Side-chain substitutions in a nanobody against limonene-1,2-epoxide hydrolase

The target is bacterial limonene-1,2-epoxide hydrolase: MSNSDVITAFCEAWAERDLDKIMDFFTDDAVYHNIPVDPASVGKEEIRAVIESFTAAPQSIEFKVHHQAESSDGVVMNERTDVFRIGDGAIQLRVMGTFELTDGKISAWRDYFDMQQYMNQLPQQGQSS

The starting nanobody, numbered sequentially along its chain, is: QVQLQESGGGLVQAGGSLRLSCAASGSTSGTLITGWYRQAPGKQRELLASINFMGFTYYADSVKDRFTISRDNAKNTVYLQINSLKPEDTAVYYCNSKIYDDDGKLRDYWGQGTQVTVSS

Folding the sequences together gives this model.
Amino acid sequence: MSNSDVITAFCEAWAERDLDKIMDFFTDDAVYHNIPVDPASVGKEEIRAVIESFTAAPQSIEFKVHHQAESSDGVVMNERTDVFRIGDGAIQLRVMGTFELTDGKISAWRDYFDMQQYMNQLPQQGQSS
Amino acid sequence: QVQLQESGGGLVQAGGSLRLSCAASGSTSGTLITGWYRQAPGKQRELLASINFMGFTYYADSVKDRFTISRDNAKNTVYLQINSLKPEDTAVYYCNSKIYDDDGKLRDYWGQGTQVTVSS
Repeated sequence: MSNSDVITAFCEAWAERDLDKIMDFFTDDAVYHNIPVDPASVGKEEIRAVIESFTAAPQSIEFKVHHQAESSDGVVMNERTDVFRIGDGAIQLRVMGTFELTDGKISAWRDYFDMQQYMNQLPQQGQSS
Repeated sequence: QVQLQESGGGLVQAGGSLRLSCAASGSTSGTLITGWYRQAPGKQRELLASINFMGFTYYADSVKDRFTISRDNAKNTVYLQINSLKPEDTAVYYCNSKIYDDDGKLRDYWGQGTQVTVSS
């Protein structure tokens, strides 16, 4: 299974919202970083906590991969739209992802996105109620 | 039904620190975003920081160097670490969560607030 095939399967696994299945894609010491948001998550315990929050709230999740490429040294990069359907709404995030793999498991995952694009989809930030 | 309870406030000298807690109980699986607000006497309530279901954070410019928001999913608790406190930080601090309930409607939940008083 190529590194590219592993990442395709990883993106597809999110539709099942099975936390244990998603976590099986990572090495024990993996680093997951949503680049606009510090700090990174290091190791399966920290990554699991973050992934659990992604999978708990939405009724459906789809990582729509538009383009994917693999470098000569095995780094996988993709352009995708991550869709999270929550209640009657949806949050759609345009993402460029970079994945480093070790022995067929993700050892580093970095997502690059426009934070303002995401923020504009939330209920009014900064509004007093 | 969701209930939010703030804790961790109190009297602190200028330069000190506190960690505020927002503990949630009830059906919280649909939580979209949790925010910390404060309201000083005679002032409007202001958003200080928020954290969403993806772990993405926001900070108001006035506090971004001194305050840190974080979440512990196992305890259903969102924290606000407030450092280098100044007398002007004196206020009642509130948490709010926006949660999609079981029928898909987005609802606001507010805690009762916790007082932070910073003496000079």

All structures and effects on binding here are a model's predictions, presumably reasonable but not measured.

The first candidate combines Ser50Thr, Phe53Leu and Gly104Pro. In the nanobody, Ser50 hydrogen-bonds to target Gln125, Phe53 lies against a hydrophobic target patch including Phe54, Phe84, Ile86 and Ile91, and Gly104 grazes target Gly87 and Asp88. With these substitutions in place, predicted binding falls. No reliable pose emerges, so the new contacts are unknown, though leucine may cover the patch less fully than a ring.

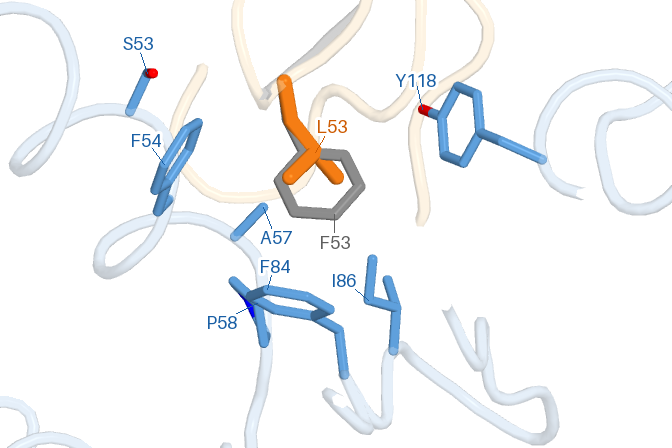
Phe53Leu is overlaid on the parent's pose near target Phe54, Phe84 and Ile86, with the old side chain gray, the new one orange and target residues blue. Here and below, any dashes link polar atoms that lie close in one sampled model; the text goes by what most predictions agree on, which may be fewer bonds.

The next candidate carries Gly30Ile, Thr57Val and Gly104Gln. Gly30 brushes target Ala57, Thr57 has no steady partner, and Gly104 skims target Gly87 and Asp88. Taken together, these substitutions appear to disfavor binding in the model. The pose is uncertain, but replacing glycines may restrict the shapes the loops can adopt.

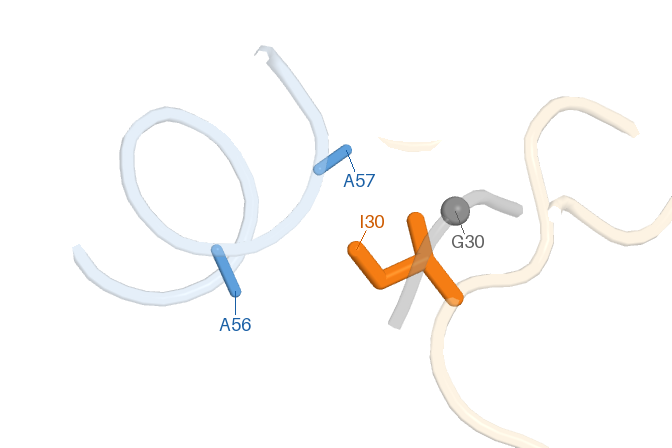
Gly30Ile is shown beside target Ala56 and Ala57.

Leu32Ile and Ile33Val alter CDR1, the first binding loop, where Leu32 rests on target Leu122 and Pro123 and Ile33 just reaches target Leu122 and Gln125. Applied to the parent sequence, still the starting nanobody, the pair is predicted to disfavor binding. There is no dependable pose to explain why.

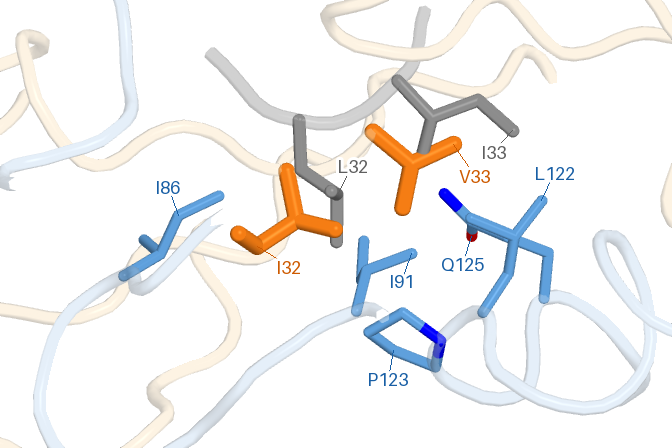
Leu32Ile and Ile33Val are shown with target Leu122, Pro123 and Gln125.

Ser29Val, Asn52Leu and Lys98Trp span all three binding loops. Ser29 makes a backbone hydrogen bond with target Ala57, Asn52 hydrogen-bonds to target Tyr118, and Lys98 leans on target Pro123. With these in place, predicted binding rises, and this candidate becomes the parent sequence.

Val29 now meets target Gln59, Leu52 lies against target Tyr118 and Leu122, and Trp98 covers target Pro123. Hydrogen bonds to target Ser53 disappear, while Gly104 gains a backbone-to-backbone hydrogen bond with target Asp88. Burying more nonpolar surface plausibly outweighs the lost polar contacts, although no single substitution can take the credit.

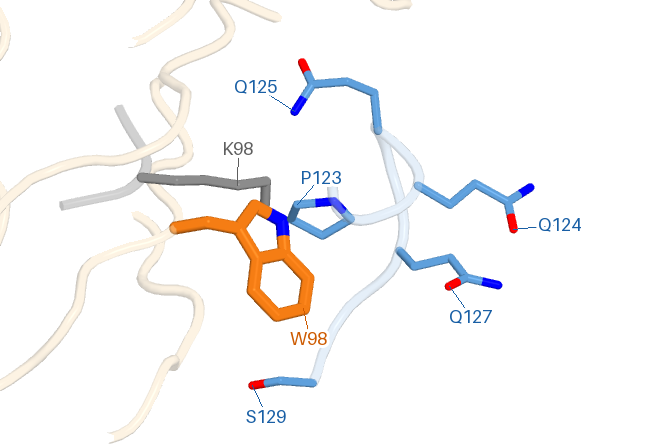
Lys98Trp is shown near target Pro123, Gln124 and Gln125.

Ser50Thr, Phe53Pro and Tyr58Phe all sit in CDR2. Ser50 now only grazes target Gln125, Phe53 spans the patch around target Phe84, and Tyr58 contacts target Met115 and Met119. Taken as a set, they appear to weaken modelled binding. Phe58 keeps the methionine contacts, but Thr50 has no steady partner and Pro53 packs only against target Ile91 and Leu122. Losing the broad reach of the Phe53 ring is a likely cost.

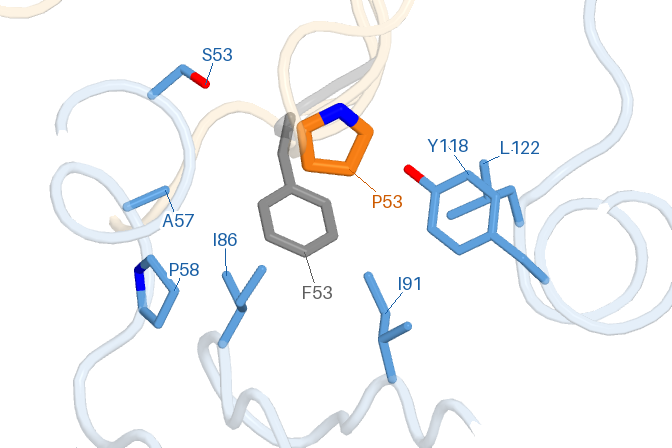
Phe53Pro is shown among target Pro58, Ile86, Ile91 and Leu122.

Another candidate pairs Ser50Thr with Gly104Tyr, changing the serine near target Gln125 and the CDR3 glycine bonded to target Asp88. Applied to the parent sequence, the pair strongly disfavors predicted binding. Thr50 still brushes Gln125, while Tyr104 rests on target Gln59 and Gly87 without the backbone bond. Glycine may permit a close approach that a bulky residue prevents, though the threonine could also contribute.

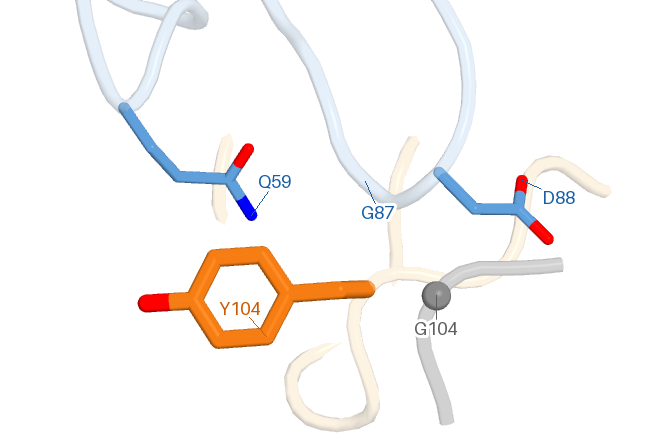
Gly104Tyr is shown with target Gln59, Gly87 and Asp88.

Tyr100Ile and Gly104Met both change CDR3, where Tyr100 lies along target Ile86, Gly87 and Gly89 and Gly104 bonds to target Asp88. With both in place, computed binding falls. Ile100 retains Ile86 and Gly87 but not Gly89, and Met104 trades the backbone bond for contact with target Gln59. A looser fit to this target loop may be responsible, though contacts also shift in CDR1 and CDR2.

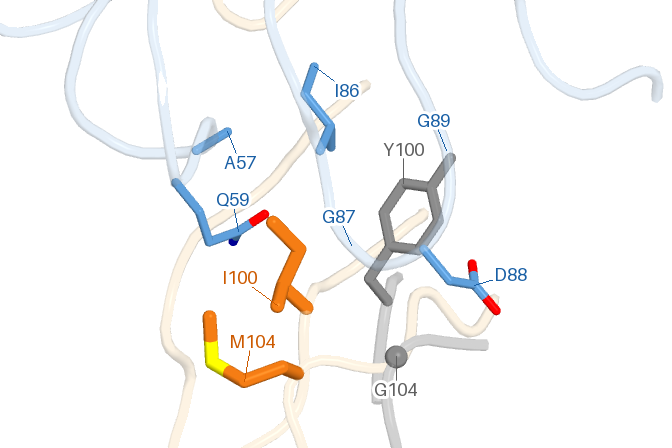
Tyr100Ile and Gly104Met are shown beside target Gln59 and Ile86 through Gly89.

Phe53Leu comes next with Asp108Leu. Phe53 contacts target Ala57, Pro58, Phe84, Ile86, Ile91 and Tyr118, whereas Asp108 has no lasting target contact. Taken together, the substitutions appear to disfavor binding heavily in the model. The complex cannot be placed with confidence. Leucine may again be a poor stand-in for the ring, or Asp108 may help shape CDR3.

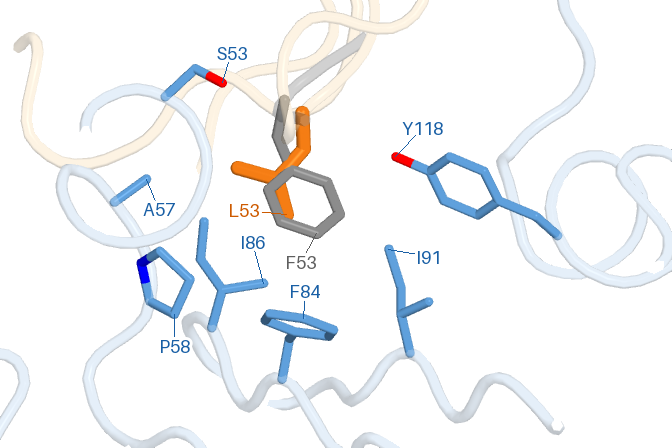
Phe53Leu is shown among target Pro58, Phe84, Ile86, Ile91 and Tyr118.

Leu32Tyr, Gly35Ser and Asp108Ser form the next candidate. Leu32 sits among target Ile91, Leu122 and Pro123, Gly35 skims target Gln125, and Asp108 has no regular partner. Applied to the parent sequence, the set is expected to weaken binding greatly. Tyrosine may be too large for the leucine's space, but without a trustworthy pose that is conjecture.

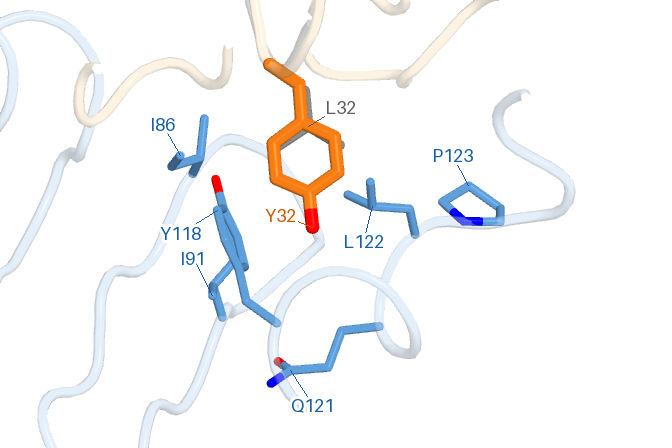
Leu32Tyr is shown near target Ile91, Leu122 and Pro123.

Val29Asp, Gly104Gln and Lys105Ile replace the valine against target Gln59, the glycine bonded to target Asp88 and a lysine that lightly touches the same aspartate. With these in place, predicted binding falls steeply. No convincing pose results. Adding a negative charge and removing a positive one may suit the region around Asp88 poorly, as may losing the glycine.

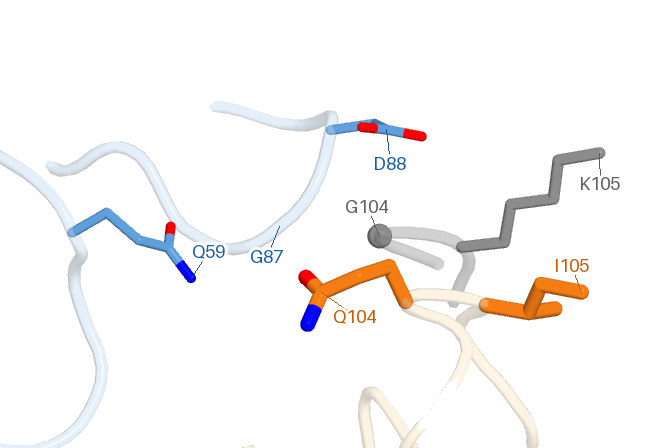
Gly104Gln and Lys105Ile are shown with target Gln59, Gly87 and Asp88.

Thr31His, Gly104Phe and Asp108Pro follow. Thr31 grazes target Ala57, Gly104 bonds to target Asp88, and Asp108 makes no steady contact. Taken as a group, they appear to reduce modelled binding sharply. The pose is unresolved, but removing a glycine and adding a proline both constrain a backbone and could distort CDR3.

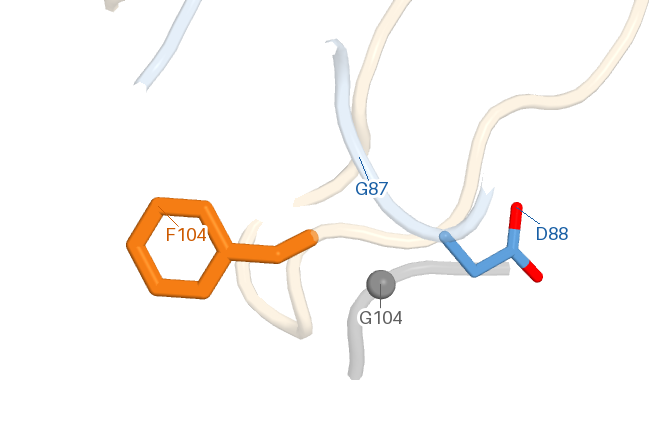
Gly104Phe is shown beside target Gly87 and Asp88.

The next candidate carries Leu32Ile, Phe56Trp and Tyr58Gln. Leu32 touches target Ile91, Leu122 and Pro123; Phe56 nestles among target Asn34, Val37, Phe54, Phe113, Met115 and Tyr118; and Tyr58 rests on target Met115 and Met119. Applied to the parent sequence, the set favors predicted binding, and all three substitutions are carried forward.

Trp56 keeps the same partners, and its larger ring probably fills this mostly hydrophobic site better. Ile32 shifts to target Ile86, Gln58 only brushes target Met119, and Lys105 gains a salt bridge with target Asp88, so the gain may have several sources. Leu32Ile also belonged to an earlier losing pair, which shows why a group's result cannot be assigned to each member.

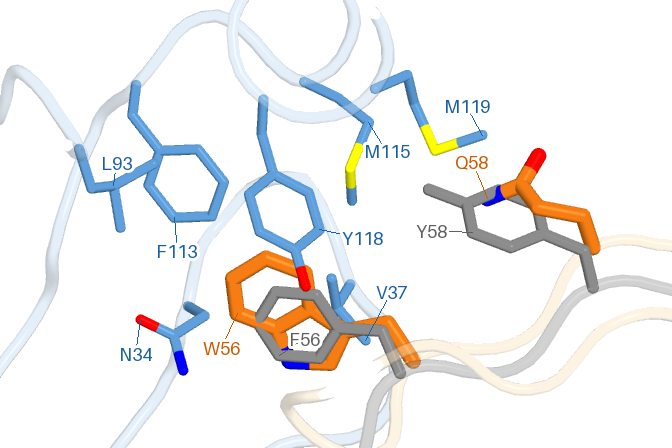
Phe56Trp and Tyr58Gln are shown with target Val37, Phe113, Met115, Tyr118 and Met119.

Trp56Leu, Gln58Lys and Tyr100Phe change the ring beside target Phe113, the glutamine near target Met119 and the tyrosine along target Ile86, Gly87 and Gly89. With these in place, computed binding drops markedly. No reliable pose is available, but leucine plausibly leaves much of the tryptophan's site empty.

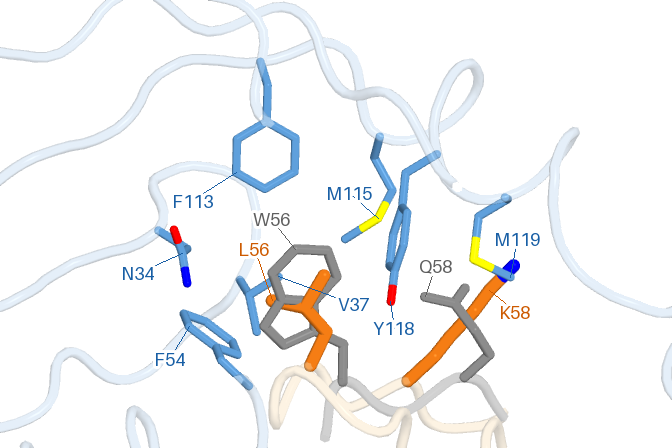
Trp56Leu and Gln58Lys are shown near target Phe54, Phe113, Tyr118 and Met119.

Ile33Leu and Met54Leu exchange hydrophobic side chains of similar size. Ile33 contacts target Gln125, and the nanobody's Met54 lies against target Phe54, Phe84, Leu93 and Tyr118. Taken on its own, this pair appears to favor binding in the model, and it joins the parent sequence.

Leu33 reaches target Pro123 as well as Gln125. Leu54 gives up target Leu93 but keeps the aromatic partners, and the backbones of Phe53 and Leu54 now hydrogen-bond to target Tyr118. Leucine, being less flexible than methionine, may help seat CDR2, though the CDR1 change could matter as much.

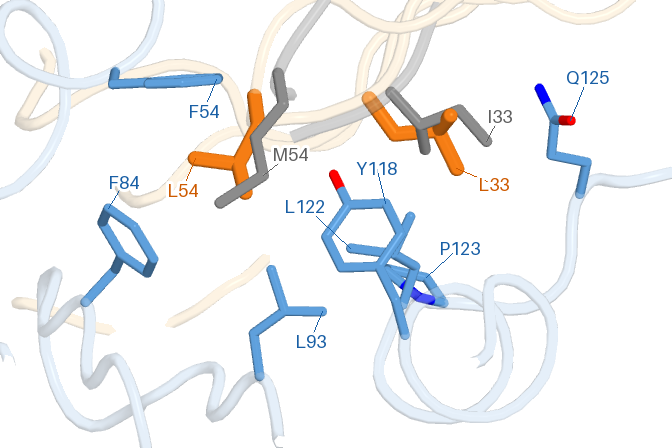
Met54Leu and Ile33Leu are shown with target Phe54, Phe84, Tyr118, Pro123 and Gln125.

Val29Ala, Trp56Tyr and Tyr100His each shrink a side chain. Val29 touches target Gln59 and Ile86, Trp56 occupies the site lined by target Phe54 and Phe113, and Tyr100 covers target Ile86 and Gly87. Applied to the parent sequence, they strongly disfavor predicted binding. Tyr56 hydrogen-bonds to target Asn34 but loses Phe54, His100 bonds to the backbone of target Ile86, and Ala29 hardly reaches the target. The new hydrogen bonds apparently do not repay the lost nonpolar packing.

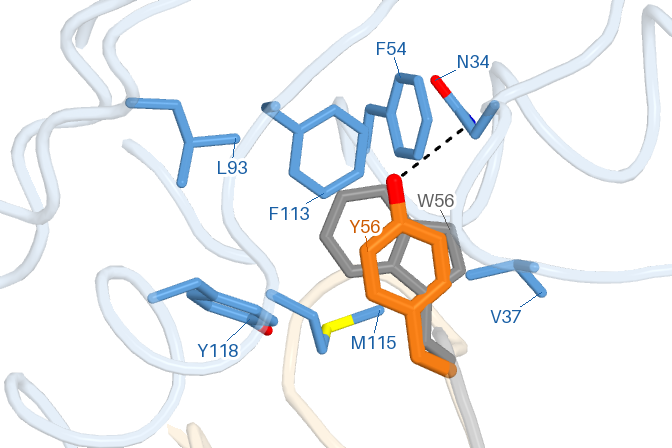
Trp56Tyr is shown among target Asn34, Val37, Phe54 and Phe113.

Gly35Asn and Tyr100Ser replace a glycine that skims target Gln125 and the ring over target Ile86 and Gly87. With both in place, predicted binding falls sharply. Ser100 makes only glancing contacts, Asn35 finds no steady partner, and the nanobody's framework residue Leu47 loses target Gln125. Uncovering Ile86 and Gly87 is a likely cost, perhaps compounded by the disturbance near Gln125.

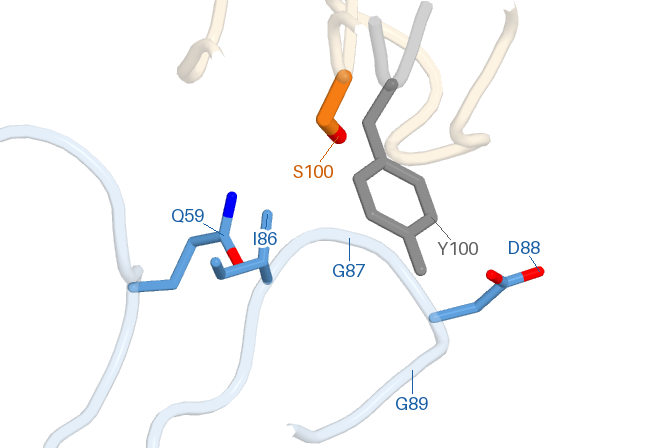
Tyr100Ser is shown beside target Gln59, Ile86 and Gly87.

The best design overall carries Ser29Val, Leu32Ile, Ile33Leu, Asn52Leu, Met54Leu, Phe56Trp, Tyr58Gln and Lys98Trp, and it is predicted to bind far better than the start, with a confidently modelled interface. Its sequence is: QVQLQESGGGLVQAGGSLRLSCAASGSTVGTILTGWYRQAPGKQRELLASILFLGWTQYADSVKDRFTISRDNAKNTVYLQINSLKPEDTAVYYCNSWIYDDDGKLRDYWGQGTQVTVSS

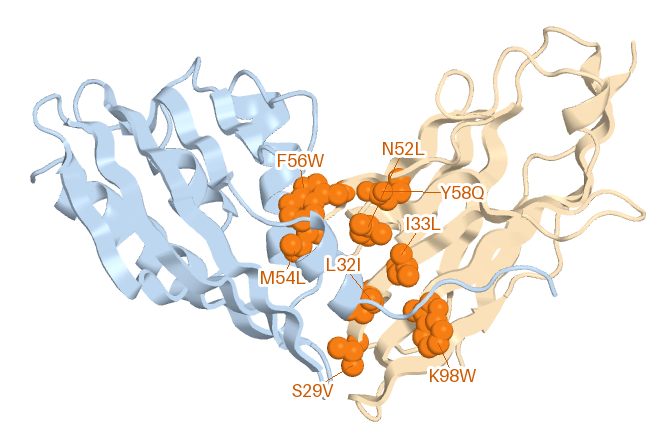
The whole final complex is shown with the target pale blue, the nanobody pale orange and the substituted side chains as orange spheres.

Against this target, the predictions favor a hydrophobic CDR2 at the heart of the interface. That means leucines at nanobody positions 52 and 54 around target Tyr118, phenylalanine at 53 across target Phe84, Ile86 and Ile91, and a large aromatic residue, here tryptophan, at 56 beside target Phe54 and Phe113. Around this core, they favor aliphatic side chains at 29, 32 and 33, tryptophan at 98 on target Pro123, and tyrosine at 100 over target Ile86 and Gly87. The nanobody's Gly104 and Ser50 supply hydrogen bonds to target Asp88 and Gln125 respectively, while position 58 can do without a ring.

The predictions disfavor candidates that shrink the rings at 53, 56 or 100, even in exchange for a hydrogen bond, and those that put a side chain on Gly104. Candidates altering Gly35, Ser50 or Asp108 also fare poorly. Because every substitution is tested alongside others, these preferences are best read as patterns across combinations.